# A nanobody on the helical face of a bacterial DinB family protein

The target is a DinB family protein from bacteria, and the nanobody covers a patch made of its helices. The patch is mixed in character: small residues leave shallow ground, nonpolar side chains offer greasy footing, and charged and polar groups sit among them. This document deals in predictions: the structures and the binding effects are all computed, and none are measured.

Target sequence: MFTNAQQFIGEYTYESGITRSLFANLTDATLGQAQAEGLYNLGQIAWHISSSRCYLFGQTGFDMPDQGHGFPENMTADMIRQNYDMLLERVLSQAATKSDDDLNVVYRFFDKMDVSLGQMMRMVISHEVHHRGQLSVLMRQAGLGIPGIYGPNAEDTKIMMEQMAQQG

Starting nanobody sequence: QVQLVESGGGLVQPGGSLRLSCAASRSISGIVLSGWYRQAPGKERESVASHVAGDLTIYADSVKGRFTISRDNAKNTVYLQMNSLKPEDTAVYYCTTYSHWSGEWSWGQGTQVTVSS

The predicted pose of the binder on its target:
Amino acid sequence: MFTNAQQFIGEYTYESGITRSLFANLTDATLGQAQAEGLYNLGQIAWHISSSRCYLFGQTGFDMPDQGHGFPENMTADMIRQNYDMLLERVLSQAATKSDDDLNVVYRFFDKMDVSLGQMMRMVISHEVHHRGQLSVLMRQAGLGIPGIYGPNAEDTKIMMEQMAQQG
Amino acid sequence: QVQLVESGGGLVQPGGSLRLSCAASRSISGIVLSGWYRQAPGKERESVASHVAGDLTIYADSVKGRFTISRDNAKNTVYLQMNSLKPEDTAVYYCTTYSHWSGEWSWGQGTQVTVSS
């Protein structure tokens, strides 16, 4: 869990930058890509990454809009990108006002469990990283490019290996 | 370790403008967060404006519409344009960066801004 808001801001700025780089490659035509019938498709997973922050932080002391648990009709890639960025700004600007003591405040989350704000900050990052893994698989299946994530992508790795072989 | 040096602070009348500069000792194009914090006497340091996650900017509510953050990656410099200054903007202004690989925040020495008639 986080005990310092600045550490959360630093980590989430890094992680959200990666998510934004994937979202930049989304297209309207590919949002219907799904692993199987009855499972969430690419657009729904991307929207869930964004909109879940409303209730995850909204139940733990942040002022967040209510976007429910569903999905917009006629979803577009631009709607996904714009919603993610708008909510990112709200999260980071409010996190910047939190003291160390604020992170220790405990909330009753949906009458299911007790969670501190610092614990929720960690959970939000973990939740986003998890779903981002699902996103990258579906994006590749849909023929979309994937930028480097924590390292070079497959295309850049191939170039590096070819260059190393030529050197020796 | 990034070295950060602020400049451009001073005494200005209410309604006036100042432009702060922060020179970085190495490239800031790969830094995921760069920005400005301030600390008034007897108060905690607070966020003023930051570049985050590439091209997004965030501002404290108290400065929205009056302050503008910008950067020049070729000069490794971050700027804060402060317009319509108020006495409550009086503070030491600190430049900061966050490096994801080290997990460290770097801070400048600060520059004093005083808004007084």

Residues are numbered sequentially along each chain, not by an antibody scheme. In the starting model, the nanobody's CDR1 residues Val32 and Leu33 pack on the target's Thr13, with Val32 also reaching Tyr14. From CDR2, Val52 covers Thr13 and Leu92, Leu56 lies over Arg20, Asp85 and Leu88, and Ile58 sits on Glu89 and Leu92. Asp55 forms a salt bridge with Arg20, which also takes a hydrogen bond from or to the backbone of Ala53. In CDR3, Tyr98 rests on Gly10, His100 on Tyr14, and Trp105 on Gln6 and Ile9, while the Trp105 side chain hydrogen-bonds to the backbone of Gln6. The framework residue Tyr37 also bonds to Gln6. This starting design is the first reference.

## Trial 1: position 56

The mutation is phenylalanine in place of Leu56, the CDR2 residue that packs on the target's Arg20, Asp85 and Leu88. It scores far below the reference, which stays as it is. The model finds no reliable placement for Phe56, so its contacts cannot be read. One possible reason is size: the bulkier ring may not fit where leucine does in this version of the loop.

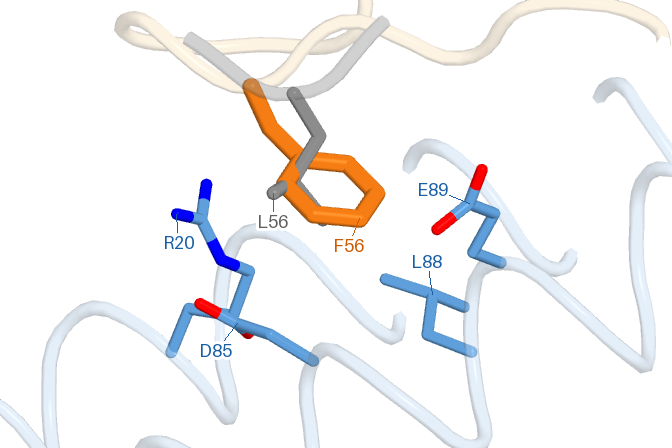
Phenylalanine in place of Leu56, near the target's Arg20, Asp85, Leu88 and Glu89; the old side chain is gray, the new one orange and the target's residues blue. These views use one predicted model apiece and draw its polar contacts as dashes; the text goes by what most predictions agree on, which may be fewer bonds.

## Trial 2: positions 33, 52, 101 and 102

Four mutations arrive together: tyrosine in place of Leu33, leucine in place of Val52, arginine in place of Trp101 and threonine in place of Ser102. Leu33 packs on Thr13, Val52 on Thr13 and Leu92; Trp101 only grazes Tyr14, and Ser102 has no lasting contact. The set scores above the reference and becomes the new one. Tyr33 and Leu52 both pack on Thr13, while Arg101 and Thr102 make no steady contact. Val32 loses Tyr14, and Asp55 loses its salt bridge with Arg20. The contact list is thus no richer than before and does not explain the gain, nor can the gain be assigned to any one of the four.

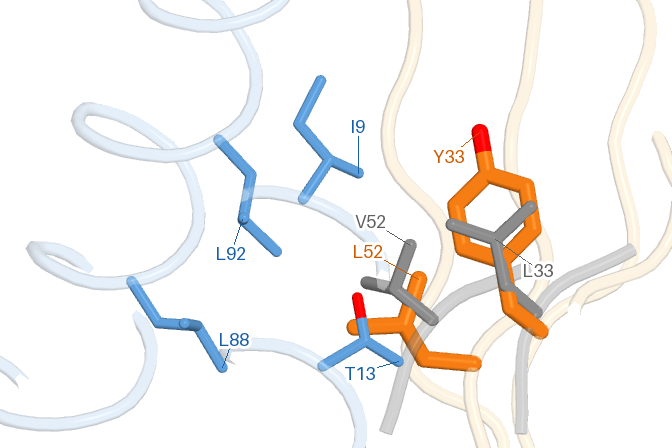
Leucine in place of Val52 and tyrosine in place of Leu33, near the target's Ile9, Thr13, Leu88 and Leu92.

## Trial 3: position 98

Leucine in place of Tyr98 is the mutation here. The tyrosine, in CDR3, lies against the target's Gly10. This change is predicted to be strongly harmful, and the reference is kept. The modelled complex is too uncertain to show what Leu98 touches. Leucine is nonpolar but lacks an aromatic ring, so the likely loss is the flat surface that tyrosine lays on Gly10.

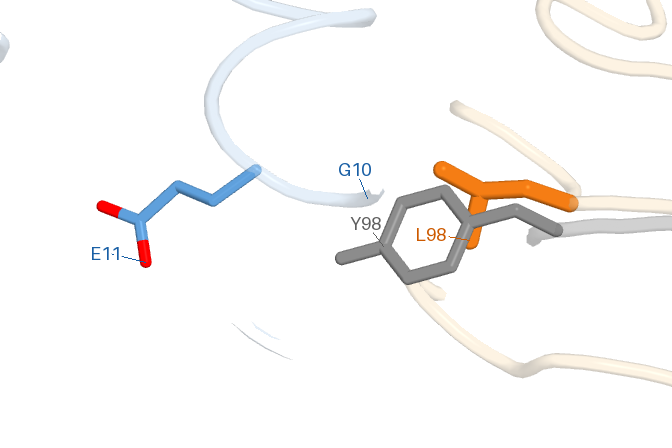
Leucine in place of Tyr98, near the target's Gly10 and Glu11.

## Trial 4: positions 33 and 56

Two mutations are made: valine in place of Tyr33, which packs on Thr13, and glutamine in place of Leu56, which packs on Arg20 and Leu88. Together they score far below the reference, which does not change. Neither new side chain can be placed with confidence. Glutamine puts a polar group where leucine had covered Leu88, which probably costs nonpolar contact, but the smaller Val33 may share the blame; the pair is not separated.

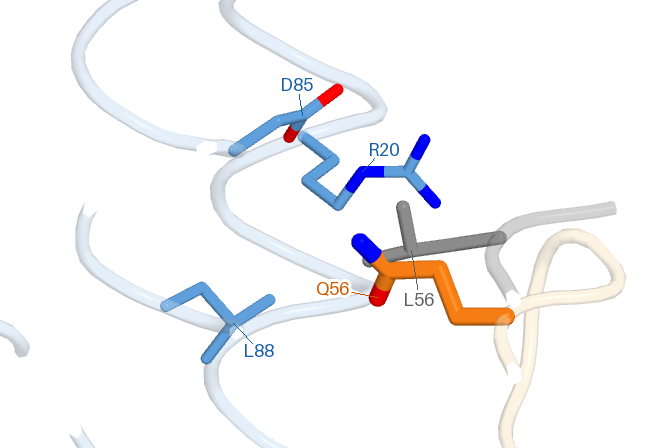
Glutamine in place of Leu56, near the target's Arg20, Asp85 and Leu88.

## Trial 5: position 98

Asparagine replaces Tyr98, the residue resting on the target's Gly10. The mutation is predicted to be severely harmful, so the reference stands. Again the model offers no trustworthy view of the new contacts. Asparagine is smaller and polar, and like leucine it has no aromatic ring, which fits the idea that the ring is what this position supplies.

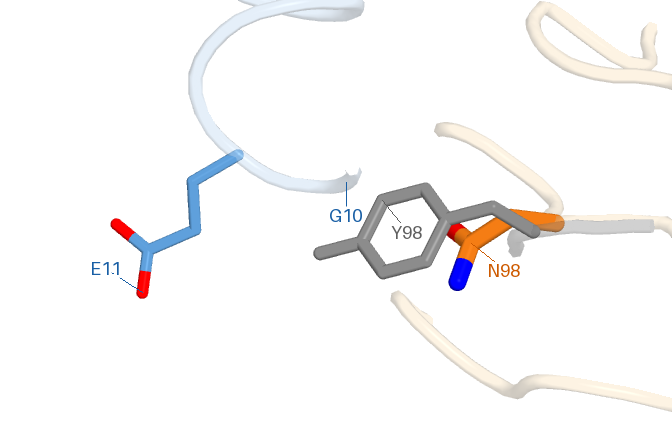
Asparagine in place of Tyr98, laid onto the earlier design's pose, near the target's Gly10 and Glu11.

## Trial 6: positions 54 and 56

Aspartate in place of Gly54 is combined with phenylalanine in place of Leu56. Gly54 makes only light contact with Arg20; Leu56 packs on Arg20 and Leu88. The pair scores above the reference and replaces it. Phe56 now packs on Arg20, Asp85 and Leu88, Asp54 still only brushes Arg20, and Val32 regains Tyr14. The larger ring probably covers more of the target. Yet the same phenylalanine failed on the starting design, and nothing here shows whether Asp54 or the earlier mutations make it acceptable now.

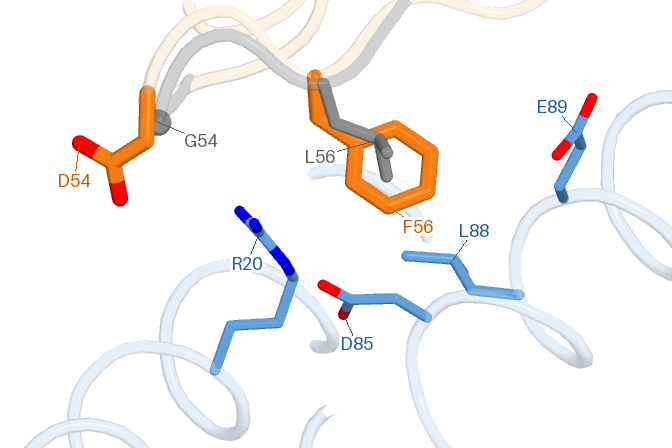
Phenylalanine in place of Leu56 and aspartate in place of Gly54, near the target's Arg20, Asp85, Leu88 and Glu89.

## Trial 7: positions 31, 54, 99 and 103

The mutations are valine in place of Ile31, asparagine in place of Asp54, asparagine in place of Ser99 and arginine in place of Gly103. Ile31 and Ser99 have no steady contact, Asp54 skims Arg20, and Gly103 skims Gln7. As a group they are predicted to be harmless, scoring level with the reference, which is retained. Asn54 still skims Arg20 and Arg103 now lightly meets Glu11, while Tyr98 loses a hydrogen bond to Gln7. All four positions sit at the margin of the interface, which probably explains the small effect.

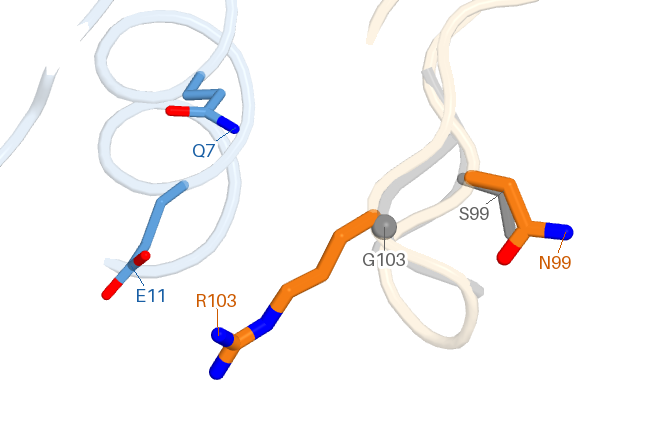
Arginine in place of Gly103 and asparagine in place of Ser99, near the target's Gln7 and Glu11.

## Trial 8: positions 32, 54, 56 and 105

This trial places threonine at Val32, lysine at Asp54, glutamate at Phe56 and threonine at Trp105. Val32 packs on Thr13 and Tyr14, Asp54 lightly touches Arg20, and Phe56 covers Arg20, Asp85 and Leu88. Trp105 packs on Gln6, Ile9 and Gly10, and its side chain bonds to the backbone of Gln6. The combination scores far below the reference, which remains in place. No dependable contacts can be read for the new residues. The likely cause is the loss of nonpolar and aromatic surface at several points at once, though the share of each mutation is unknown.

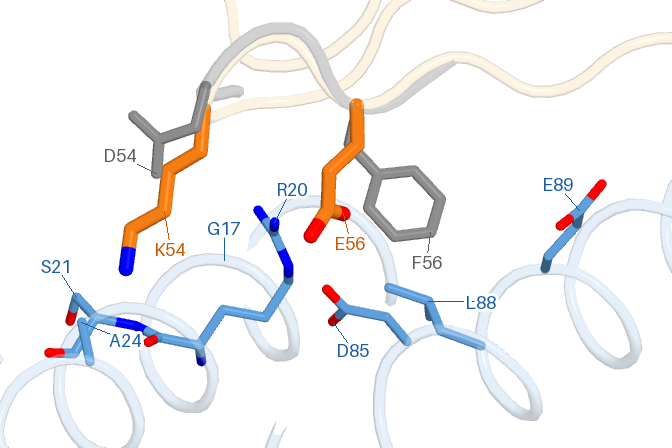
Glutamate in place of Phe56 and lysine in place of Asp54, laid onto the earlier design's pose, near the target's Gly17, Arg20, Ser21, Ala24, Asp85, Leu88 and Glu89.

## Trial 9: positions 98 and 103

Phenylalanine replaces Tyr98 and aspartate replaces Gly103. Tyr98 packs on Gly10 and hydrogen-bonds to Gln7; Gly103 makes slight contact with Gln7. The pair is predicted to be harmful, though not drastically, and the reference holds. Phe98 keeps Gly10 but, without a hydroxyl, cannot keep the bond to Gln7, and Asp103 has no steady contact. Losing that bond is unlikely to be the whole story, since it also vanished in trial 7 at no cost. Aspartate's negative charge, close to the target's Glu11, may contribute.

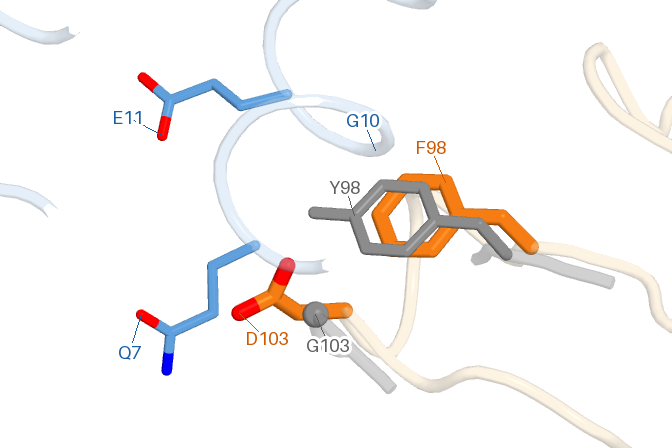
Phenylalanine in place of Tyr98 and aspartate in place of Gly103, near the target's Gln7, Gly10 and Glu11.

## Trial 10: position 53

Proline takes the place of Ala53, whose backbone hydrogen-bonds to the target's Arg20. The mutation is predicted to be helpful, and the design carrying it is the new reference. The backbone bond to Arg20 survives, and Pro53 also packs on Gly17. Proline's larger nonpolar side chain probably supplies this added contact.

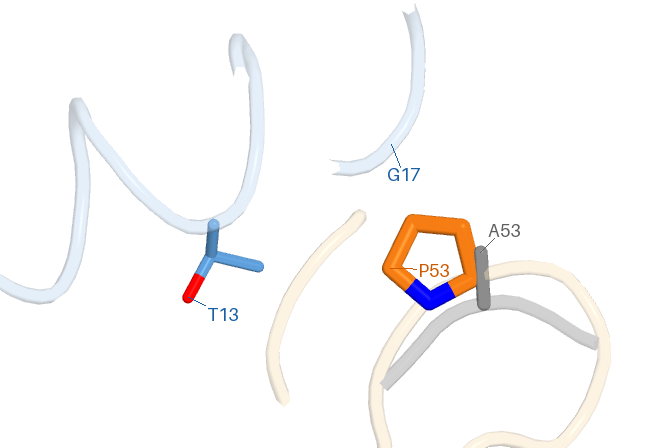
Proline in place of Ala53, near the target's Thr13 and Gly17.

## Trial 11: positions 58 and 98

Histidine in place of Ile58 is paired with methionine in place of Tyr98. Ile58 packs on Glu89 and Leu92; Tyr98 packs on Gly10 and bonds to Gln7. The pair scores far below the reference, which is unchanged. The new contacts cannot be modelled reliably. Methionine is another nonaromatic residue at position 98, in line with the earlier failures there, but His58 may also do damage.

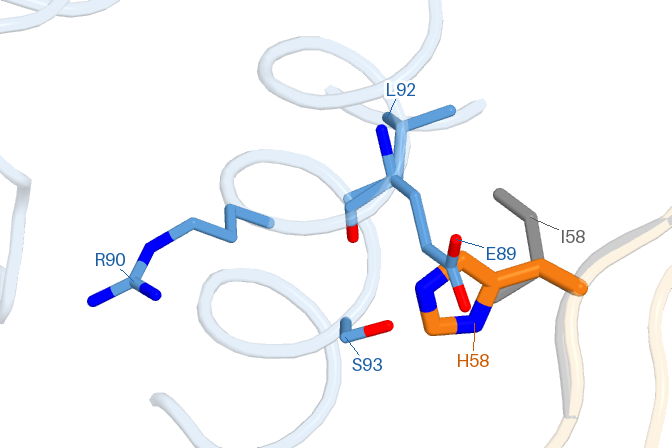
Histidine in place of Ile58, laid onto the earlier design's pose, near the target's Glu89, Arg90, Leu92 and Ser93.

## Trial 12: position 59

Phenylalanine stands in for Tyr59, a CDR2 residue with only a marginal touch on Glu89. It scores about the same as the reference, which is kept. Phe59 has no steady contact with the target. The mutation removes just a hydroxyl at the interface's edge, so a negligible effect is reasonable.

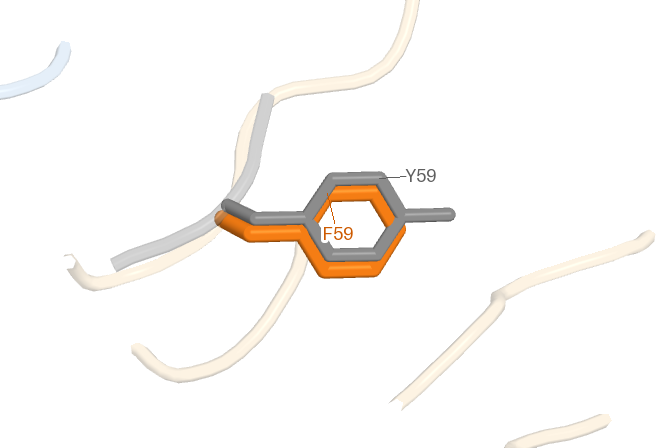
Phenylalanine in place of Tyr59, with no target residue close enough to be drawn.

## Trial 13: position 28

Methionine replaces Ile28, a CDR1 residue with no steady contact with the target. This design scores above the reference and takes over that role. Met28 does not reach the target either, so the contacts leave the gain unexplained.

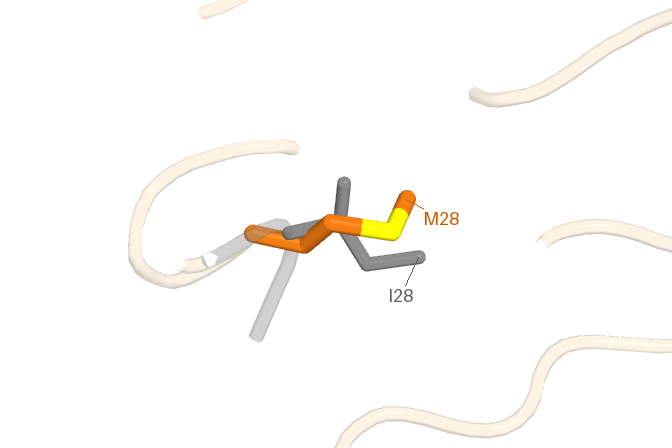
Methionine in place of Ile28, with no target residue close enough to be drawn.

## Trial 14: position 52

Isoleucine takes over from Leu52, which packs on Thr13. The mutation is predicted to be harmful, and the reference stays. Ile52 still packs on Thr13, but Pro53 loses Gly17. The two side chains are equally large and similarly nonpolar, so the difference in their shape is the likelier cause.

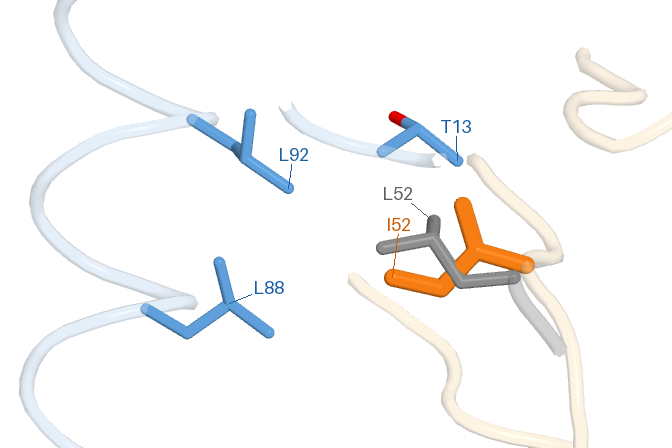
Isoleucine in place of Leu52, near the target's Thr13, Leu88 and Leu92.

## Trial 15: position 103

Alanine replaces Gly103, which only skirts Gln7. It is predicted to be harmless, level with the reference, which is not replaced. Ala103 skirts Gln7 in the same way, although Pro53 loses Gly17 and Tyr98 loses its bond to Gln7. The added methyl group is small and nonpolar, which fits a minimal effect; the two lost contacts do not seem decisive.

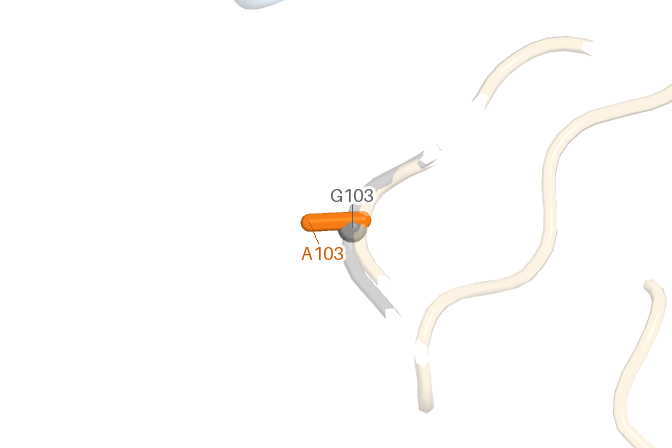
Alanine in place of Gly103, with no target residue close enough to be drawn.

## Trial 16: position 100

Valine is substituted for His100, the CDR3 residue packing on the target's Tyr14. The result scores on a par with the reference, which remains. Val100 also packs on Tyr14, so a nonpolar side chain can probably do the histidine's work here.

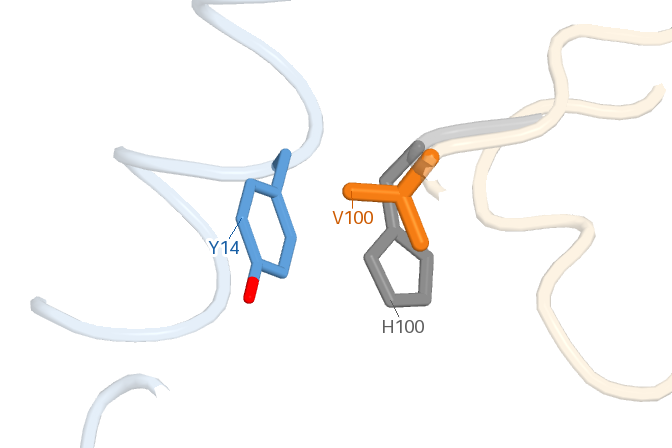
Valine in place of His100, near the target's Tyr14.

## The best design

The best design overall is the one from trial 13. It scores far above the starting design, and its predicted interface is confident. It carries Met28, Tyr33, Leu52, Pro53, Asp54, Phe56, Arg101 and Thr102.

Final nanobody sequence: QVQLVESGGGLVQPGGSLRLSCAASRSMSGIVYSGWYRQAPGKERESVASHLPDDFTIYADSVKGRFTISRDNAKNTVYLQMNSLKPEDTAVYYCTTYSHRTGEWSWGQGTQVTVSS

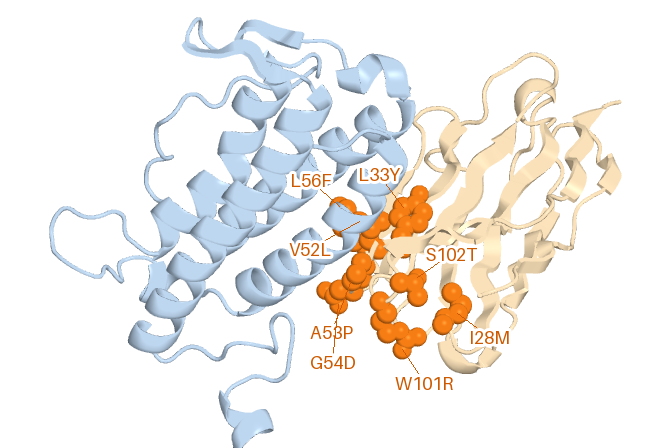
The whole final complex, with the target in pale blue, the nanobody in pale orange and the side chains that differ from the start as orange spheres.

## What this target wants from a binder

The predictions favor an aromatic residue at position 98, over Gly10. Leucine and asparagine each fail there alone, and methionine fails in a pair. Tyrosine is the safe choice; phenylalanine has been tried only alongside Asp103. Trp105, which packs on Gln6, Ile9 and Gly10, is best kept, though its one replacement came within a larger set.

In CDR2, the predictions favor nonpolar side chains: leucine rather than isoleucine at 52, against Thr13, and proline at 53, beside Gly17. Position 56 suits leucine or, in the later designs, phenylalanine over Arg20, Asp85 and Leu88. Glutamine and glutamate there appear only in failed combinations, so polar or charged groups look risky rather than proven harmful. Ile58, on Glu89 and Leu92, deserves the same caution.

In CDR1, Val32 and Tyr33 cover Thr13 and are sensible to keep, though neither has been tested alone. Position 100 accepts histidine or valine against Tyr14. Position 103 tolerates alanine, and arginine within a harmless set, but aspartate near Glu11 is better avoided until tested by itself. Met28 is favored for reasons the contacts do not reveal.